# Minibinder design against a dinitrogenase iron-molybdenum cofactor biosynthesis protein

The target is a bacterial dinitrogenase iron-molybdenum cofactor biosynthesis protein.

Target sequence: MSIMKVAISVTKAGNDATLEMRFGRCPYFAVYDSDTQAYEWFENSGIKAASGAGTGASQALLDRGVEVVISGQFGPKAAQILNSAKVKMLLAPADLPLAETIAKWQAGNLKEYAIQRY

Starting binder: SDEELIERMKAVIRRRSSGDRDAAVEVVREFYRATGNREAAYELLKYLFDDEEEAALRALAVVMR

Modelled complex:
Amino acid sequence: MSIMKVAISVTKAGNDATLEMRFGRCPYFAVYDSDTQAYEWFENSGIKAASGAGTGASQALLDRGVEVVISGQFGPKAAQILNSAKVKMLLAPADLPLAETIAKWQAGNLKEYAIQRY
Amino acid sequence: SDEELIERMKAVIRRRSSGDRDAAVEVVREFYRATGNREAAYELLKYLFDDEEEAALRALAVVMR
Repeated sequence: MSIMKVAISVTKAGNDATLEMRFGRCPYFAVYDSDTQAYEWFENSGIKAASGAGTGASQALLDRGVEVVISGQFGPKAAQILNSAKVKMLLAPADLPLAETIAKWQAGNLKEYAIQRY
Repeated sequence: SDEELIERMKAVIRRRSSGDRDAAVEVVREFYRATGNREAAYELLKYLFDDEEEAALRALAVVMR
């Protein structure tokens, strides 16, 4: 299956970024294009929002055509938005280097986010 | 201080939450059983649930049972 764009919640812009646990409160997103094998980074403008950070982050990723999101955890409302848009949500350990995160995704070694009763 | 304890617990939660939210919720339960500190447990659950307060409150009810 060809997946064009994968977003990762990350601690900073750059190839030395690591996985950020919180989806809506991460400082940056890395977007990996599986066709070009290149990254783009953008600042998460919602990181300082009083409320709705996960909703805003979800919309920003949808606007960019993201098909897969990798984070340490997702809030249930953000997950509902991503799921309704058919975006796959995967979990990775916090602080895992960006390159290792993508390697695990390519190997099929990331757990899928499961809908929570919370 | 409570703030220092909360920050240390956030680091534990961050390490435990990867791939297994139930394990991270159990960390907060153990913290609550040891301290009785409802307010701190709620702050930790907000951290875990990406500041989604409704989910954090539902999880708090589970933690306190």

All structures and binding outcomes here were computed, not measured.

## 1. G19L/R21K/E52R/A59L

Binder G19 grazed target L91 and K111, R21 hydrogen-bonded to target Q73 and F74, E52 lay against target G75–K77, and A59 met target Y118. Here the mutations greatly lowered predicted binding, and the starting design was kept. No reliable placement emerged. Arginine beside target K77 may have been repelled.

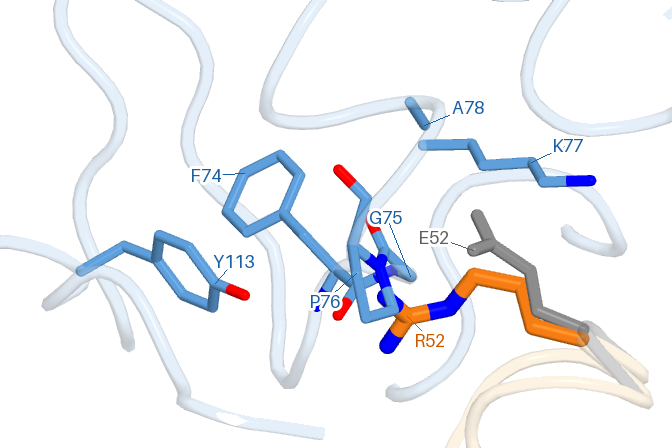
Binder E52R on the earlier pose near target G75–A78, with the old side chain gray, the new one orange and target residues blue. Only one of the repeated predictions is pictured each time, with dashes for its possible hydrogen bonds; the discussion ignores those that don't recur across predictions.

## 2. S17D/G19K/R21S/F49V

Binder S17 made a backbone hydrogen bond to target Q73, and F49 rested on target P76 and Y118; G19 and R21 changed too. The predicted binding call was a large loss, and the variant was dropped. Its position was uncertain, but valine plausibly covered less surface than the aromatic ring.

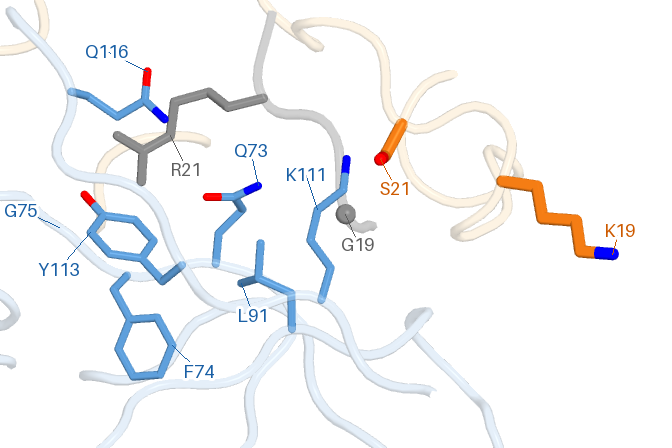
Binder R21S and G19K on the earlier pose, near target Q73, F74, L91 and K111.

## 3. S17K/G19A/R21Y/R58H

Alongside the three sites near target Q73 and L91, this variant changed binder R58, which hydrogen-bonded to the backbone of target Y118. Computed binding was weaker, so the starting design stayed. Binder Y21 kept the arginine's hydrogen bonds and A19 reached target L91, but K17 found no steady partner and H58 only brushed target Y118. Those losses apparently outweighed the new contacts.

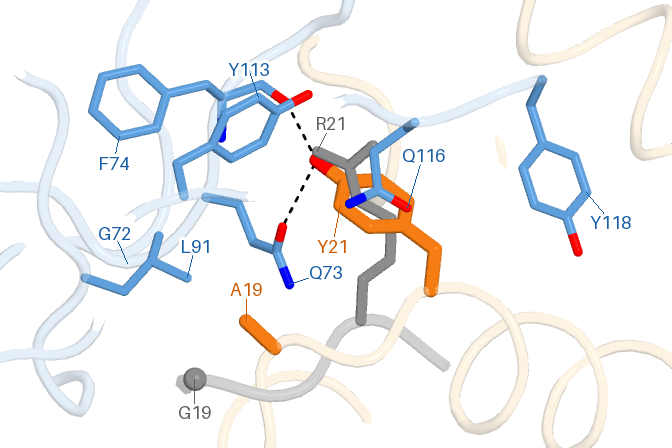
Binder R21Y and G19A near target Q73, F74, L91 and Y118.

## 4. S17T/G19T/R21Y/E52Y

The same trio of binder S17, G19 and R21 changed with E52, which hydrogen-bonded to the backbone of target K77 and A78. The predicted verdict was much worse binding, and nothing was kept. The complex was too uncertain to interpret, though tyrosine may have been a poor substitute for the acid at 52.

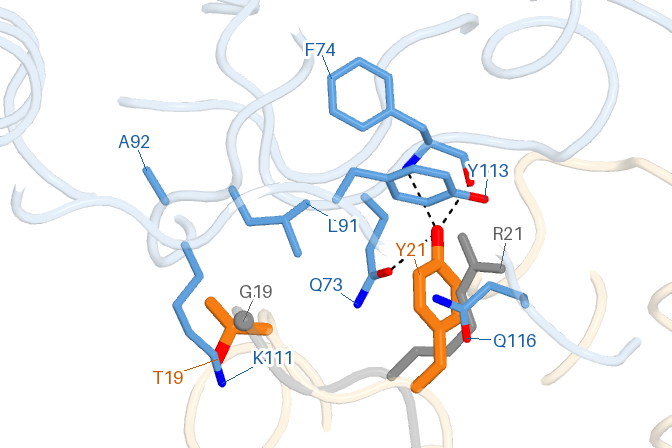
Binder R21Y and G19T near target Q73, F74, L91 and K111.

## 5. S18V/E52D/R58K

Binder S18 touched target P93, E52 sat against target G75–K77, and R58 held target Y118. When the mutations entered the best design so far, predicted binding weakened, and they were set aside. Without a dependable model, the cause remained unclear.

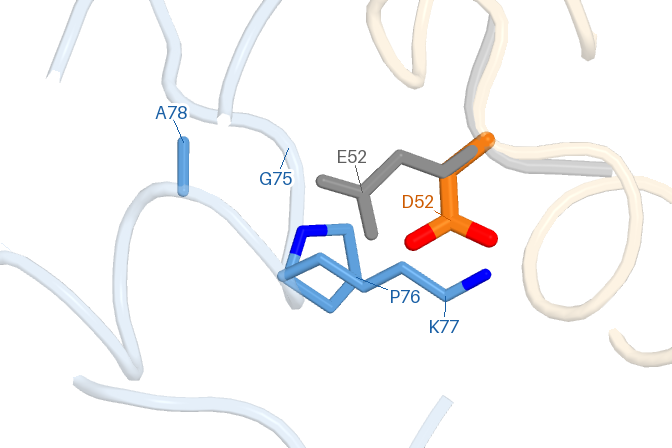
Binder E52D near target G75, P76, K77 and A78.

## 6. G19L/D22E/F49I/D50S

Binder G19 and D22 touched the target only lightly, whereas F49 covered target P76 and Y118, and D50 hydrogen-bonded to the backbone of target G24 and R25. The computed consequence was much weaker binding, leaving the starting design in place. No clear pose formed, perhaps because the neighboring ring and carboxylate were removed together.

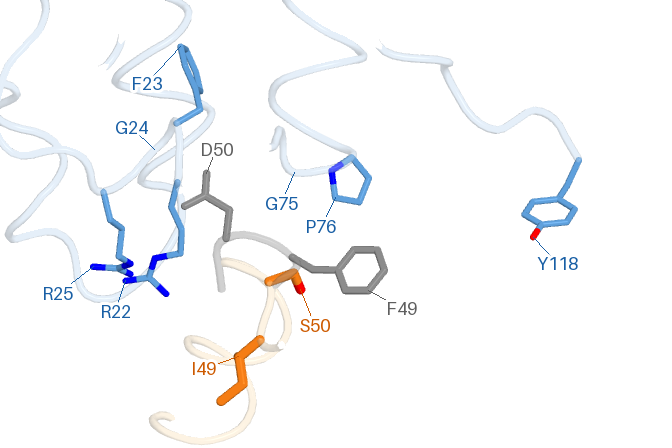
Binder D50S and F49I near target R22–R25, P76 and Y118.

## 7. S17H/G19Q/R21P/E52D

Binder S17 and R21 both bonded to target Q73, G19 skimmed target L91, and E52 engaged the target backbone at K77 and A78. Here the mutations raised predicted binding greatly, making this the best design so far.

The binder shifted. Its H17 nestled among target M21, G72, P93 and A94, hydrogen-bonding to the G72 and A94 backbone. Binder P21 lay on target L91–P93, D52 formed a salt bridge with target K77, and Q19 had no steady contact. The unchanged binder D22 also paired with target K111.

Histidine's polar ring and proline's compact nonpolar one probably suited this patch of backbone and hydrophobic side chains. No mutation was isolated, however, and E52D had also appeared in the weaker variant 5.

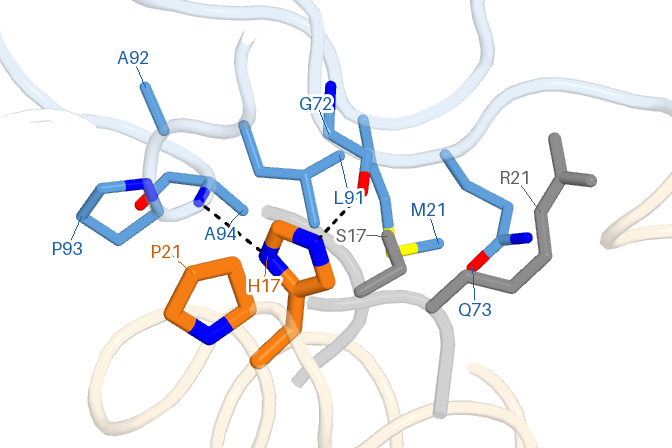
Binder R21P and S17H near target M21, G72 and L91–A94, with the old binder laid onto the new pose.

## 8. D22A/F49L/D52K/A59E

Binder D22 and D52 paired with target K111 and K77, F49 covered target G75, P76 and Y118, and A59 touched target Y118. The predicted call was a large loss, so variant 7 stood. The binder could not be placed reliably. Lysine at 52 probably turned an attraction to target K77 into repulsion.

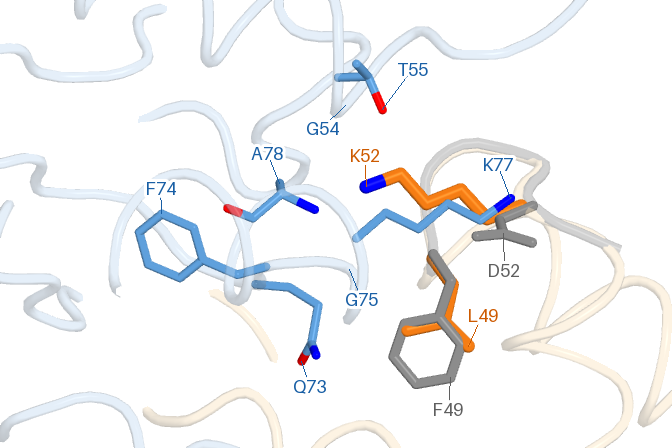
Binder F49L and D52K on the earlier pose, near target F74, G75 and K77.

## 9. P21F/F49M/D50M/D51E

Binder P21 rested on target L91–P93, F49 on target P76, and D50 on target G24, while D51 bridged target R22 and R25. Computed binding was far weaker, and the variant was discarded. Its pose was doubtful. Among several possible causes, methionine could not reproduce the aspartate's hydrogen bonding.

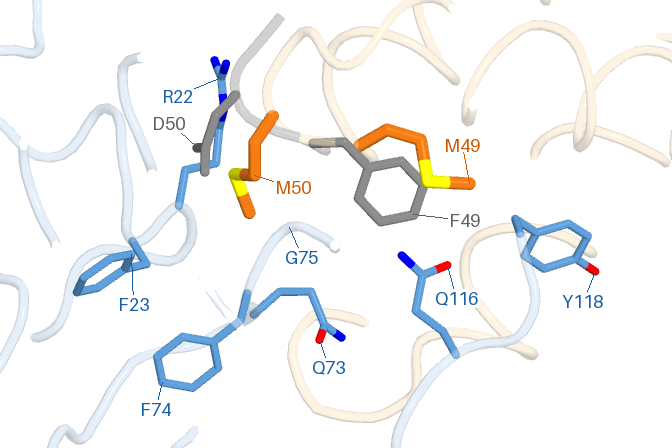
Binder D50M and F49M near target R22, F23, G75 and Y118.

## 10. D22Y/L48M/F49N/D51E

Binder D22 paired with target K111, L48 grazed target M21 and Q73, F49 covered target G75, P76 and Y118, and D51 held both target R22 and R25. The predicted verdict was much worse binding, and variant 7 remained.

Binder Y22 traded its salt bridge for contacts with target L91 and E112, while P21 lost target L91 and A92. Binder M48 and N49 made only faint contact, and E51 kept a salt bridge to target R22 alone. The reduced nonpolar cover at 49 and the missing salt bridges probably contributed.

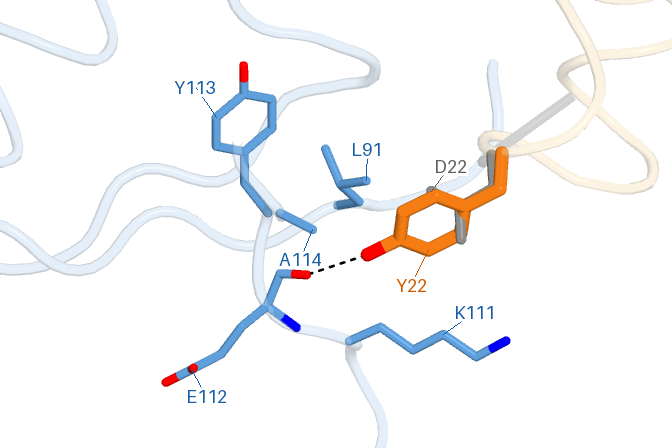
Binder D22Y near target L91, K111 and E112.

## 11. R14N/F49Y/D51E/E54A

Binder R14 paired with target E20 and D95, F49 lay on target P76, D51 bridged target R22 and R25, and E54 brushed target K77. When these mutations were introduced, predicted binding weakened sharply, and none was retained. No trustworthy complex resulted. Removing the charge at 14 may have mattered, as may lengthening the side chains at 49 and 51.

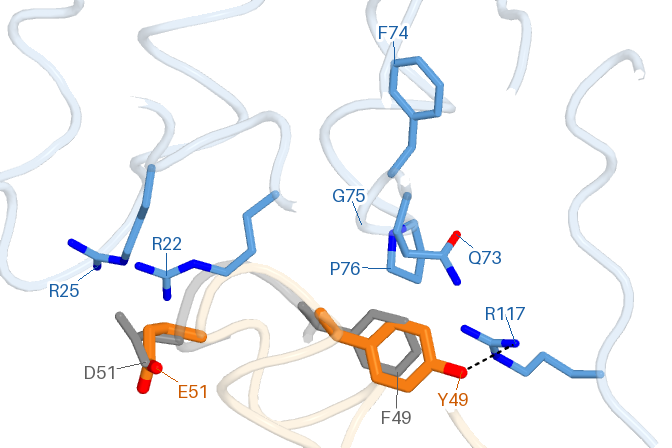
Binder F49Y and D51E near target R22, R25, G75 and P76.

## 12. S18V/D22G/E30Q

Binder S18 skimmed target P93 and A94, D22 paired with target K111, and E30 had no steady contact. The computed consequence was stronger binding, and this became the best design so far. Binder V18 settled against target A94, G22 just reached target L91, and Q30 stayed clear. Valine may have added nonpolar contact, although it had not rescued variant 5. The salt bridge from position 22 was evidently dispensable.

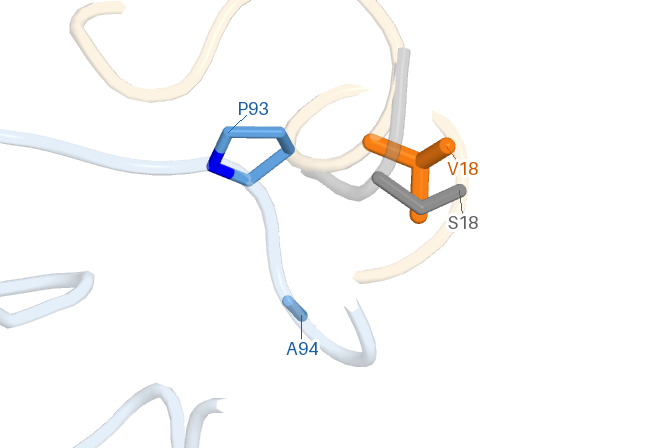
Binder S18V near target P93 and A94.

## 13. I6A/T35S/E43K/R65Q

None of these four binder residues touched the target steadily. Here the mutations raised predicted binding, and all were carried forward into the best design so far. The replacements made no steady contact either, so the interface did not explain the gain.

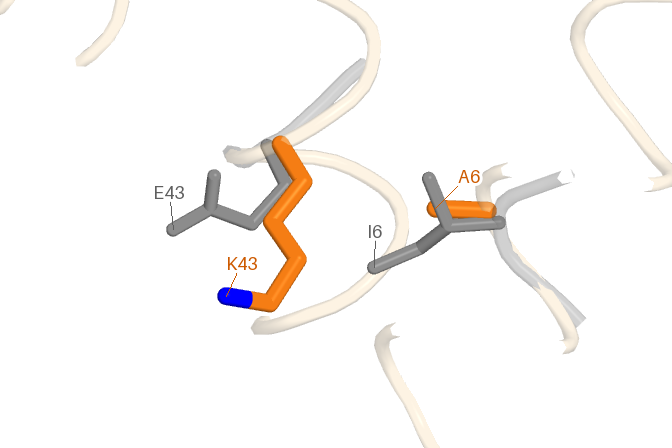
Binder I6A and E43K, with no target residue close enough to draw.

## 14. R14E/D20P/Y47F/D50M

Binder R14 and D20 paired with target D95 and K111, Y47 lay on target M21 and R22, and D50 bonded to target G24. The predicted call was a large loss, so variant 13 stood. The pose became uncertain, plausibly because both charge pairs were removed and an acid was put where it could face target D95.

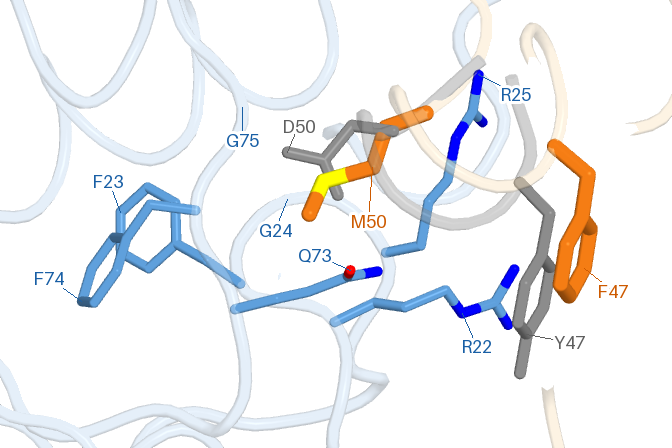
Binder D50M and Y47F near target R22, F23, G24 and R25.

## 15. L48Q/D50E/D52N/A55L

Binder L48 touched target Q73, D50 bonded to target G24, D52 paired with target K77, and A55 sat against target P76. Computed binding was far weaker, and the variant was dropped. It had no dependable pose. Asparagine removed a charge, and the larger residues at 50 and 55 may have crowded the target.

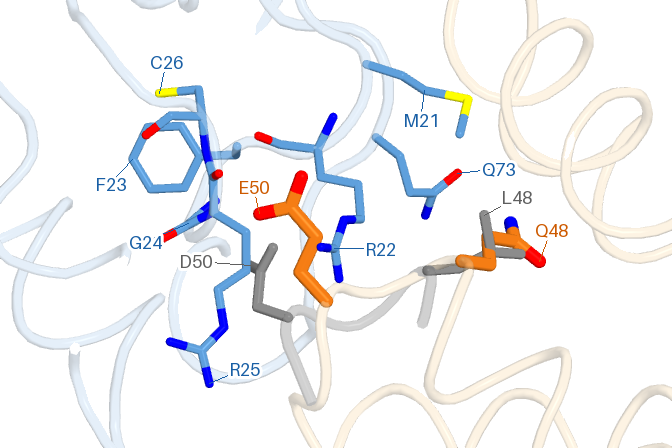
Binder D50E and L48Q on the earlier pose, near target M21–R25 and Q73.

## 16. H17S/E39R/A59V

Binder H17 fitted among target M21, G72, P93 and A94, E39 had no steady partner, and A59 met target Y118. The predicted verdict was worse binding, leaving variant 13 ahead.

Binder S17 kept only the hydrogen bond to target A94, and Y47 lost target M21. Binder V59 still touched target Y118, and R39 stayed clear. Losing the histidine ring was the likeliest cause, since serine was too small to span that site.

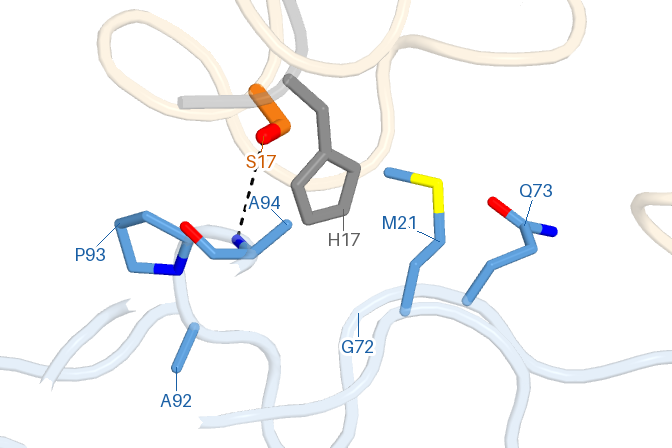
Binder H17S near target M21, G72, P93 and A94.

## 17. V18E/D52Q/R58Q

Binder V18 now only grazed target P93 and A94, D52 paired with target K77, and R58 leaned on target Y118. When the mutations entered the best design so far, predicted binding fell steeply, and they were discarded. The placement was unreliable, but neutral glutamine at 52 could not have kept the salt bridge.

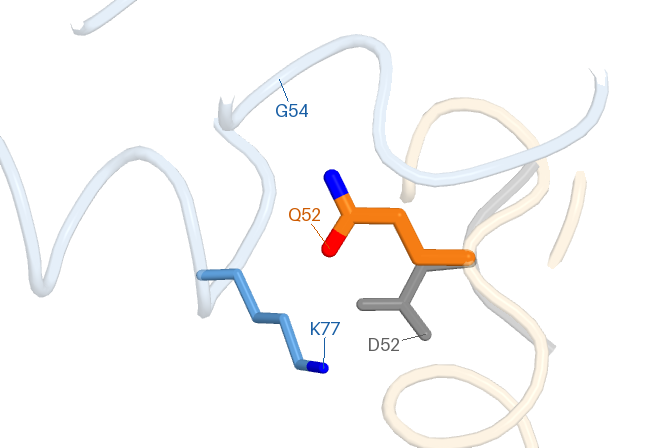
Binder D52Q near target G54 and K77.

## 18. R14M/D50E/D52A

Binder R14 and D52 paired with target D95 and K77, and D50 bonded to the target G24 backbone. The computed consequence was much weaker binding, and variant 13 was kept. No convincing pose remained, probably in part because two salt bridges were removed at once.

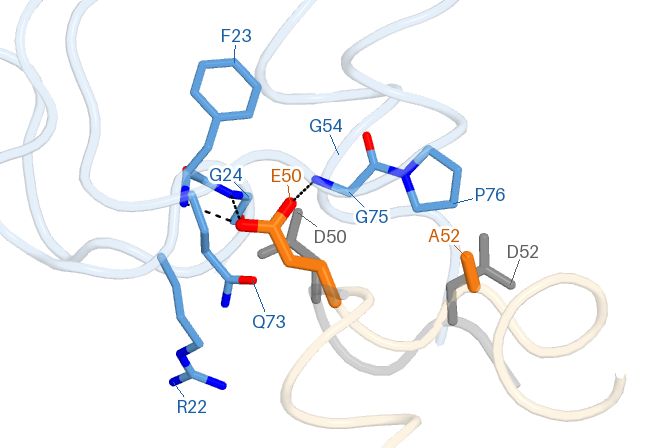
Binder D50E and D52A near target R22–G24, G75 and P76.

## 19. A11R/V18S/V27I/L48W

Binder A11 and V27 had no steady target contact, V18 brushed target P93 and A94, and L48 touched target Q73. Here the mutations greatly lowered predicted binding and were not retained. The model was too uncertain to show why, though tryptophan may have been too bulky beside target Q73.

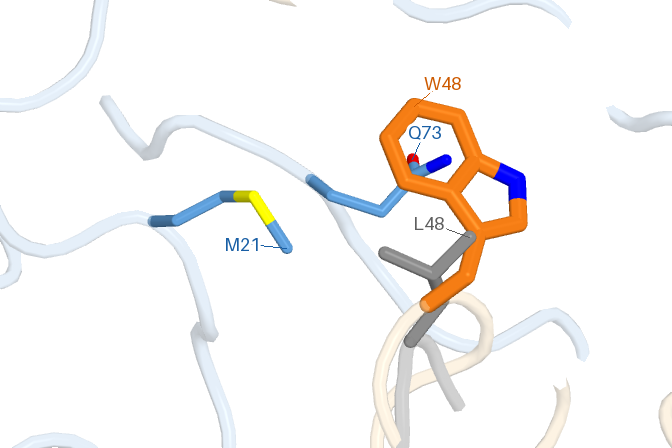
Binder L48W near target M21 and Q73.

## The best design and what the target favors

Variant 13 was best overall, combining the mutations of variants 7, 12 and 13. Its interface was modelled confidently, and its predicted binding was far better than that of the starting design.

Final binder: SDEELAERMKAVIRRRHVQDPGAAVEVVRQFYRASGNREAAYKLLKYLFDDDEEAALRALAVVMQ

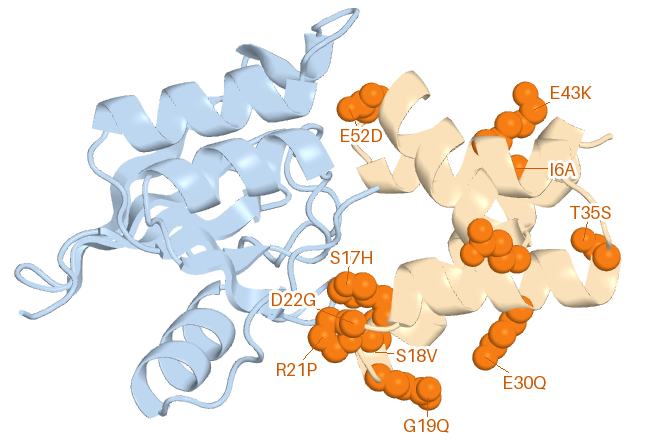
The final complex, with the target pale blue, the binder pale orange and side chains that differ from the start as orange spheres.

Because mutations always came in groups, each preference below is an inference. At one end of the interface, the predictions favored histidine at binder position 17, reaching the target G72 and A94 backbone, and proline at 21 against target L91–P93. Salt bridges from binder R14 to target D95 and from binder D20 to target K111 flanked them.

At the other end, the predictions favored binder Y47 against target M21 and R22, L48 against target Q73, and F49 over target G75, P76 and Y118. Three short acids followed: binder D50 for the target G24 backbone, D51 for target R22 and R25, and D52, aided by E54, for target K77. Binder A55 sat against target P76, while R58, A59 and V62 surrounded target Y118.

The predictions argued against shrinking binder H17, removing the positive charge at 14 or the negative charge at 52, and replacing L48, F49, D50 or D51. Every variant that altered one of those last four had much weaker predicted binding, even when the replacement was chemically similar.